Side-chain chemistry of a minibinder for acyl carrier protein

This site on acyl carrier protein mixes leucines and valines with hydroxyl groups and charges of both signs. The problem for a binder is to cover such a surface without paying too much for stripping water from its polar groups.

Target sequence: MSIDSTAPTPAPGPASDGFTLDDYVRFVNDEIGMPLAPEQVAADFDELPDWDSLYLLKLVTALEPAIGRKVPVGKVLEARSLKEIYELAVTG

Starting binder, 68 residues: MKEKLLRMIEEIMPFASPKAKRQLRRLRKYLLEEAPYFTEDTFEIFRAILAFMFRREMRRAGLYHLLQ

The predicted pose of the binder on its target:
Amino acid sequence: MSIDSTAPTPAPGPASDGFTLDDYVRFVNDEIGMPLAPEQVAADFDELPDWDSLYLLKLVTALEPAIGRKVPVGKVLEARSLKEIYELAVTG
Amino acid sequence: MKEKLLRMIEEIMPFASPKAKRQLRRLRKYLLEEAPYFTEDTFEIFRAILAFMFRREMRRAGLYHLLQ
């Protein structure tokens, strides 16, 4: 296992570069304006009665400037939960 | 660029259910209010979301080439 001496910043798992899952939950509540508890982030979209296409559009368009990276929209559109969108955004 | 998105919304509106029409009107209003901060990346994101979320309406309107 000598991978650590070759590349300085792989980005596996949870985001450690200052945009955590907790940051994401606050972002959704504050910037998108959709009420979200931390335990709901992994819930299927069918369990989120307020979720709709406008919230999706707002989320994707605001998320790129908030994290400073491109969001893979094609994969995001296939996501089943807000957690899946978060994971796509931070690993993208 | 946003004129193309507004036109797409108008072309699919007649095929939308009442619920879809409400969503499309909200999206149109939101798009008009974002005029000062509209980049090519923002345009592509908006287009992809519209094409995906309203693909049934686009098929009914004969806009199959925009689904890709």
């Amino acid at each position: 296992m000598s991978i650590d001496s070759t590349a300085p910043t792989p980005a596996p798992g949870p985001a450690s570069d200052g945009f955590t899952l907790d940051d994401y939950v606050r972002f959704v509540n504050d910037e998108i304006g959709m009420p979200l508890a931390p335990e709901q982030v992994a819930a299927d979209f069918d369990e989120l009665p307020d979720w709709d296409s406008l919230y999706l559009l707002k989320l994707v368009t605001a998320l790129e400037p908030a994290i400073g990276r491109k969001v893979p929209v094609g994969k995001v559109l296939e996501a089943r939960s807000l957690k899946e969108i978060y994971e796509l955004a931070v690993t993208g | 660029m946003k004129e193309k998105l507004l036109r797409m919304i108008e072309e699919i509106m007649p095929f939308a259910s009442p619920k879809a029409k409400r969503q499309l009107r909200r999206l149109r209003k939101y798009l008009l209010e974002e005029a000062p901060y509209f980049t090519e990346d923002t345009f592509e994101i908006f287009r992809a979301i519209l094409a995906f979320m309203f693909r049934r309406e686009m098929r009914r309107a004969g806009l199959y080439h925009l689904l890709q």

All structures and effects on binding here are computed predictions, not measurements. Each trial mutates the parent sequence, meaning the best binder so far, which meets the target through its second and third helices.

Trial 1. Binder Arg26 forms a salt bridge with target Asp52 and touches Leu54, while binder Ile49 rests on target Leu57 and Val60. Would R26E with I49G strengthen the grip?

Result: No, the predicted grip weakens, and no reliable pose emerges. Glutamate may repel Asp52, and glycine gives up nonpolar packing, but their effects cannot be separated.

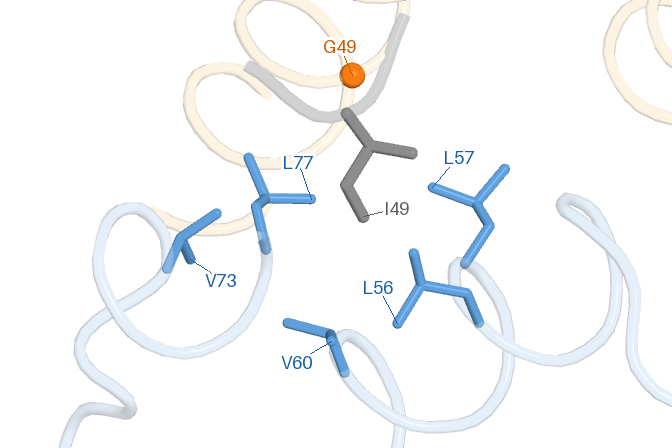
I49G, overlaid on the parent's pose, with the old side chain gray, the new residue orange, and target Leu56, Leu57, Val60, Val73 and Leu77 blue. The close-ups each come from a single predicted structure, whose polar contacts are dashed; the text follows the consensus of the predictions, so the two can differ.

Trial 2. Binder Leu27 touches target Leu54 and Leu57; binder Phe46 touches target Leu57 and Thr61. Would adopting L27Y and F46Y improve the design?

Result: No, a large predicted setback. The binder's placement is uncertain, but both tyrosines could push hydroxyls against a leucine-rich surface.

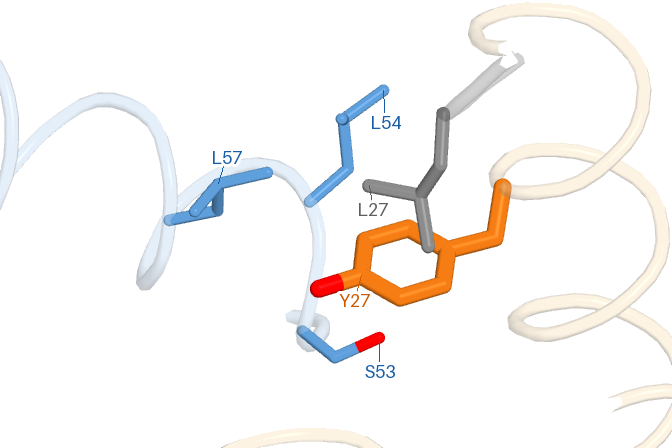
L27Y with target Ser53, Leu54 and Leu57.

Trial 3. What does R26Y alone, replacing the arginine beside target Asp52 and Leu54, do to affinity?

Result: It sharply reduces predicted affinity and leaves the pose unresolved. Losing the salt bridge is a likely cause, since tyrosine has no positive charge.

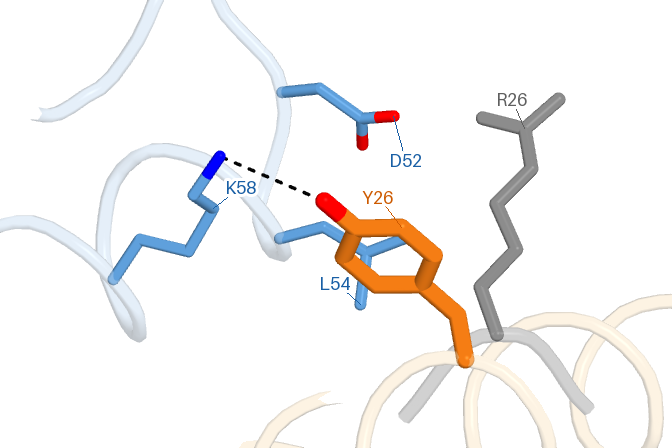
R26Y with target Asp52, Leu54 and Lys58.

Trial 4. Binder Arg26 pairs with target Asp52, binder Asp41 grazes target Lys70, and binder Phe52 lies against target Leu77. Do R26L, D41L and F52W weaken or strengthen binding?

Result: They weaken modelled binding, with no dependable contacts to inspect. The missing arginine charge may again contribute.

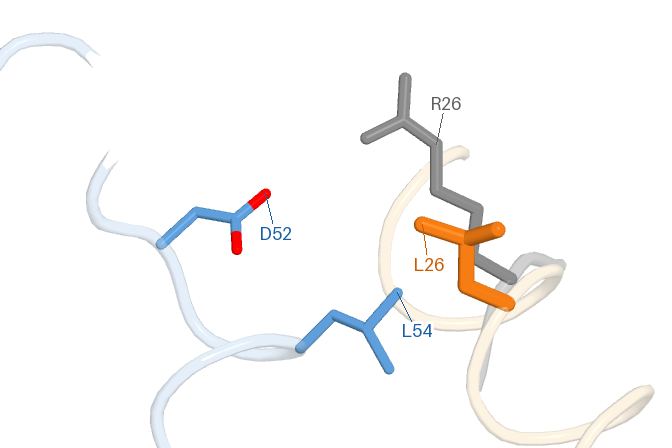
R26L, overlaid on the parent's pose, with target Asp52 and Leu54.

Trial 5. Binder Leu27 sits against target Leu54 and Leu57, while binder Ala48 only just reaches target Val73 and Leu77. What is the impact of L27Y with A48L?

Result: Computed binding strength decreases. Both side chains grow, so crowding is plausible, though the structure is too uncertain to show it.

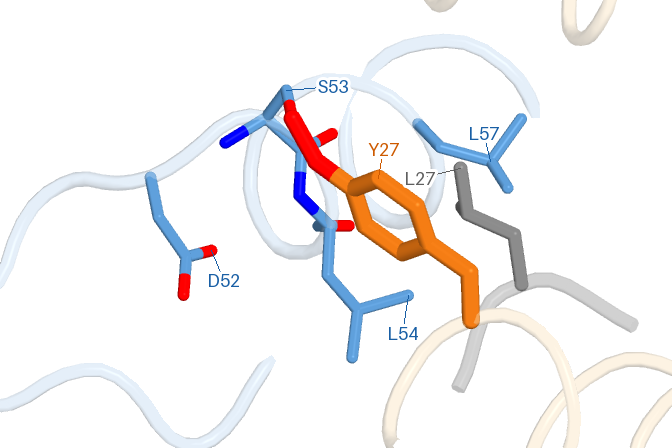
L27Y with target Asp52, Ser53, Leu54 and Leu57.

Trial 6. Binder Gln23 hydrogen-bonds to target Ser53, and binder Phe46 covers target Leu57 and Thr61. What verdict would you give Q23S with F46E?

Result: Very unfavourable; predicted binding falls steeply, without a settled pose. A carboxylate would be costly to bury against leucine, and serine may be too short for the hydrogen bond.

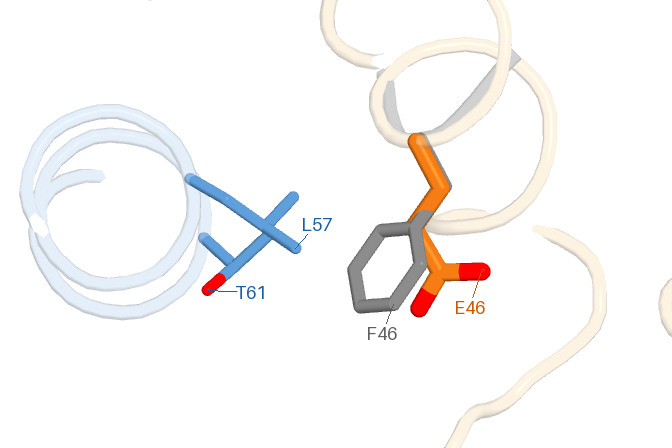
F46E with target Leu57 and Thr61.

Trial 7. Binder Tyr30 leans on target Leu54 and Lys58, and binder Asp41 skims target Lys70. Would Y30Q with D41Y tighten the grip?

Result: No, the expected grip is far weaker, and the new contacts are unclear. Losing the ring at binder position 30 could matter, but neither mutation is isolated here.

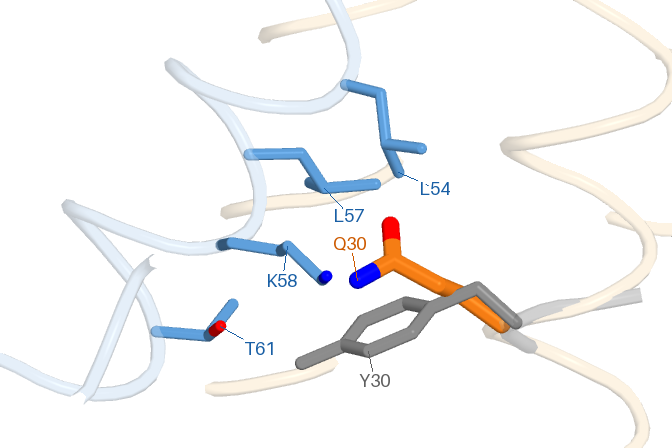
Y30Q, overlaid on the parent's pose, with target Leu54, Leu57, Lys58 and Thr61.

Trial 8. Binder Ile49 contacts target Leu57 and Val60. Would I49L improve on the parent sequence?

Result: No, it is a predicted setback, with no trustworthy pose. Leucine matches isoleucine in size and is similarly nonpolar, which suggests that branching matters here.

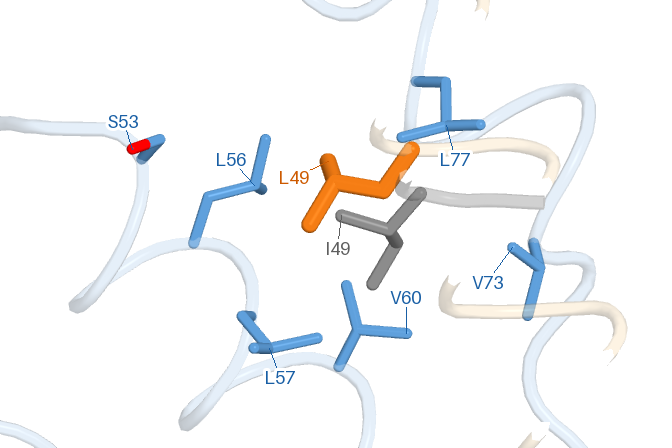
I49L with target Ser53, Leu56, Leu57, Val60, Val73 and Leu77.

Trial 9. Binder Leu27 meets target Leu54 and Leu57, and binder Phe52 meets target Leu77. What do L27Q and F52V do to affinity?

Result: They reduce computed affinity. The arrangement is unresolved, but polar glutamine and small valine probably cover these leucines less well.

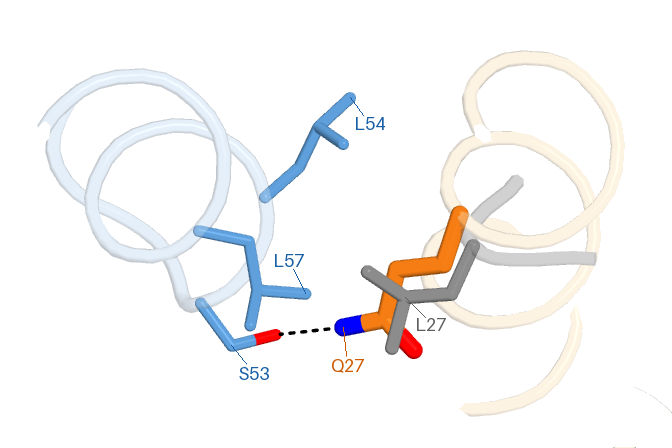
L27Q with target Ser53, Leu54 and Leu57.

Trial 10. Binder Ala48, Ile49 and Phe52 together face target Leu57, Val60, Val73 and Leu77. Do A48I, I49E and F52V weaken or strengthen binding?

Result: They greatly weaken predicted binding, and the binder cannot be placed reliably. A charge facing this nonpolar patch is one suspect among the three changes.

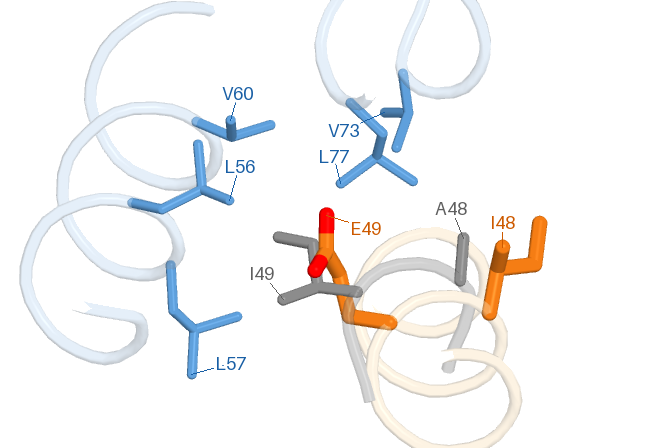
I49E and A48I, overlaid on the parent's pose, with target Leu56, Leu57, Val60, Val73 and Leu77.

Trial 11. Binder Leu27 and Ile49 share target Leu57, while binder Ala48 brushes target Val73 and Leu77. How do L27Q, A48S and I49M affect binding strength?

Result: Modelled strength decreases, with no clear pose. Added polarity and altered shape may both disturb packing. The starting binder remains the parent sequence.

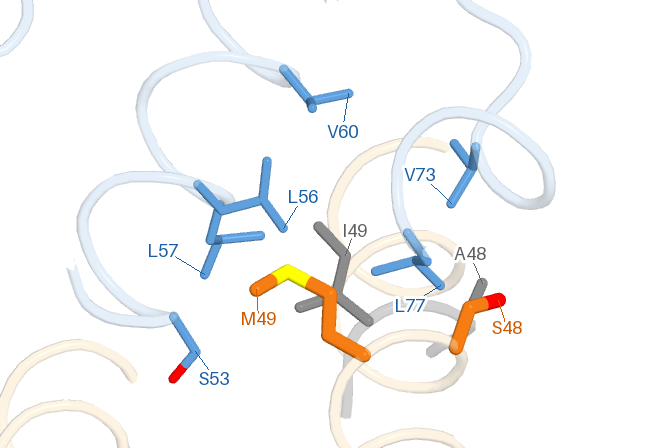
I49M and A48S with target Ser53, Leu56, Leu57, Val60, Val73 and Leu77.

Trial 12. Binder Asp41 makes only glancing contact with target Lys70. What is your verdict on D41R?

Result: Highly favourable; predicted binding rises greatly, and D41R is carried forward. Arg41 forms a salt bridge with target Glu64 and a hydrogen bond to the target's Val71 backbone. Its reach and positive charge likely explain the gain. Elsewhere, binder Gln23 gains a bond to the target's Ser53 backbone, binder Phe52 reaches target Glu78, and binder Ile45 leaves target Val73.

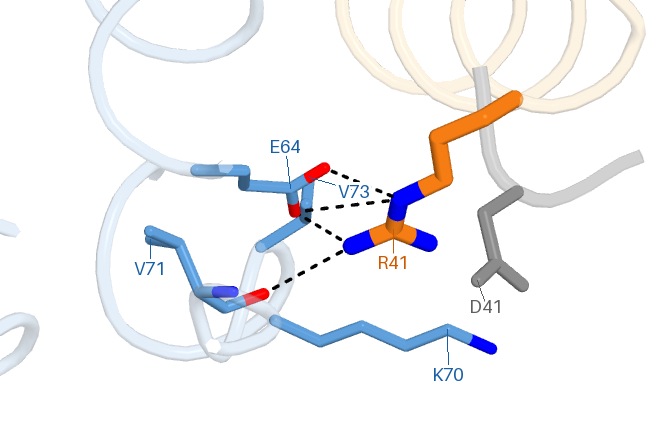
D41R with target Glu64, Lys70, Val71 and Val73.

Trial 13. In the new parent sequence, Tyr30 spans target Leu54, Leu57 and Lys58. Would Y30Q strengthen the grip?

Result: No, the predicted grip is much weaker. Gln30 keeps only the Leu57 contact, and binder Gln23 loses its hold on target Asp52 and Ser53. The broad ring probably both covers the target and steadies the binder's second helix against it.

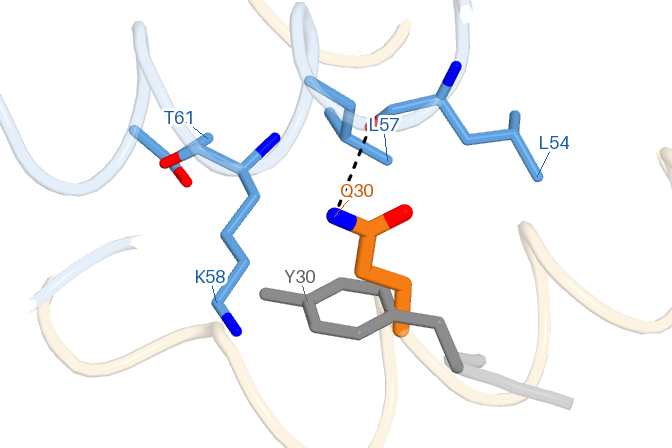
Y30Q with target Leu54, Leu57, Lys58 and Thr61.

Trial 14. Binder Gln23 engages target Asp52 and Ser53, binder Tyr30 covers target Leu54, Leu57 and Lys58, and binder Ile49 touches target Leu56 and Leu57. Would Q23N, Y30I and I49W make a better binder?

Result: No, a computed setback. Trp49 bonds to the target's Ser53 backbone and contacts its Leu54, Leu57 and Leu77, but Asn23 hardly reaches the target and Ile30 makes no lasting contact. Those losses may outweigh what the tryptophan adds.

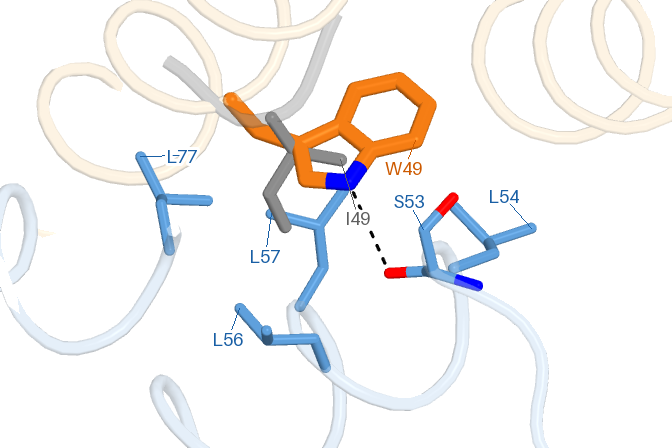
I49W with target Ser53, Leu54, Leu56, Leu57 and Leu77.

Trial 15. Binder Thr42 touches target Thr61, and binder Ile45 touches target Leu57, Val60 and Thr61. What do T42N and I45Y do to affinity?

Result: They reduce predicted affinity. Asn42 keeps its contact, while Tyr45 lies against target Val60 and Val73 and hydrogen-bonds to Glu64 and the Val71 backbone. However, binder Gln23, Phe52 and Met53 lose contacts, suggesting that the new bonds come at a cost to the wider fit.

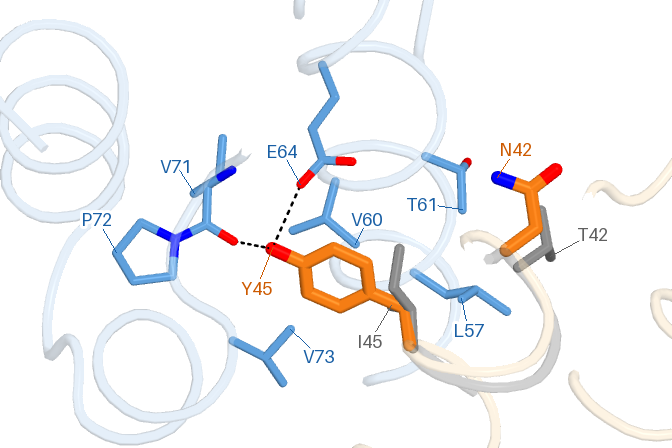
I45Y and T42N with target Leu57, Val60, Thr61, Glu64, Val71, Pro72 and Val73.

Trial 16. Binder Gln23 touches target Asp52 and bonds to Ser53, binder Thr42 meets target Thr61, and binder Phe52 meets target Leu77 and Glu78. Do Q23D, T42E and F52Y weaken or strengthen binding?

Result: They strengthen predicted binding, and all three are kept. Tyr52 rests on target Leu77 and adds a hydrogen bond to its backbone, a possible source of the gain. Glu42 still touches target Thr61, and Asp23 retains the bonds to target Ser53 despite the like charge of nearby Asp52. No single mutation can be credited.

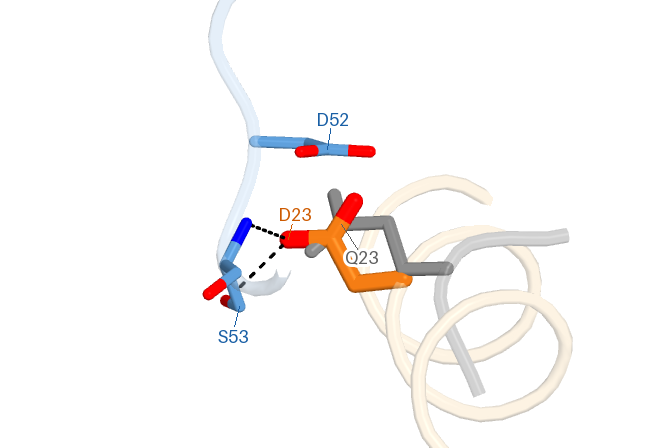
Q23D with target Asp52 and Ser53.

Trial 17. Binder Arg26 still pairs with target Asp52 and touches Leu54. What is the impact of R26K?

Result: Computed binding strength is essentially unaffected, and the parent sequence keeps arginine. Lysine preserves both interactions, suggesting that a positive charge on a long side chain is what counts.

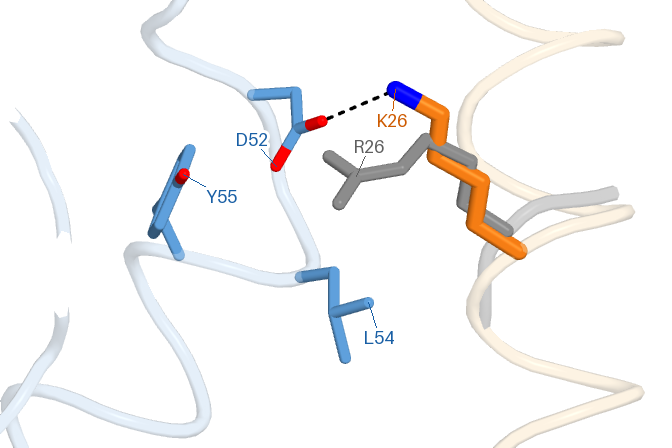
R26K with target Asp52, Leu54 and Tyr55.

Trial 18. Binder Glu42 lies against target Thr61, while binder Met58 has no consistent target contact. How would you judge E42I with M58A?

Result: Favourable; predicted binding goes up, and both mutations are kept. Ile42 still meets target Thr61, Ala58 makes no lasting contact, and binder Met53 regains target Ser53. Isoleucine may suit the threonine's methyl group, but the contacts do not reveal which mutation helps.

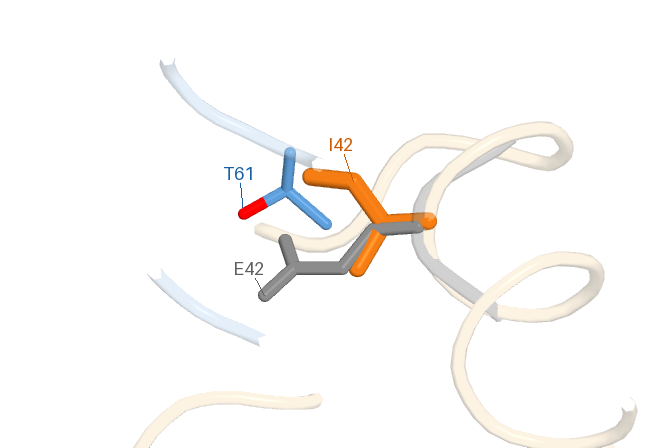
E42I with target Thr61.

The best design overall comes from trial 18. It differs from the start by Q23D, D41R, T42I, F52Y and M58A, and is predicted to bind far better, with a confidently modelled interface.

Final binder: MKEKLLRMIEEIMPFASPKAKRDLRRLRKYLLEEAPYFTERIFEIFRAILAYMFRREARRAGLYHLLQ

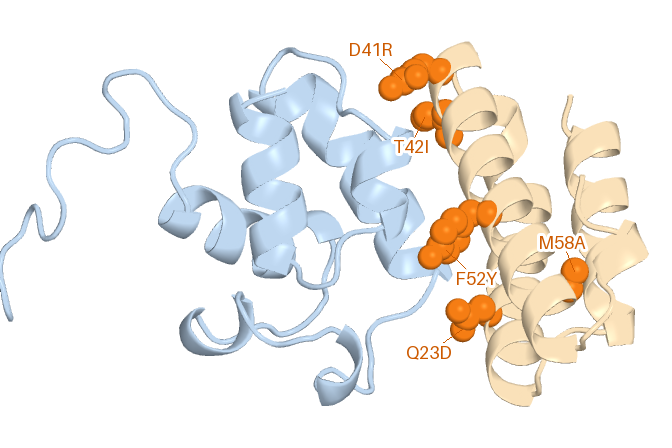
The final complex, with the target pale blue, the binder pale orange, and side chains that differ from the start as orange spheres.

The predictions favour a nonpolar centre flanked by positive charges. Binder Leu27, Tyr30, Ile45, Phe46 and Ile49 cover the target helix around Leu54, Leu57 and Val60, with single mutations supporting the ring at position 30 and isoleucine's shape at 49. On one flank, arginine or lysine at binder position 26 pairs with target Asp52; on the other, binder Arg41 reaches target Glu64 and the Val71 backbone. Binder Asp23 bonding to target Ser53, binder Ile42 against target Thr61, and binder Tyr52 bonding to the target's Leu77 backbone are also favoured, though only as parts of combined changes.

The predictions argue against removing the charge at binder position 26, trading Tyr30 for a smaller side chain, or reshaping Ile49. Less directly, they discourage polar groups at positions 27, 46 and 49, and extra bulk at 45 or 49 that adds local bonds while contacts elsewhere slip.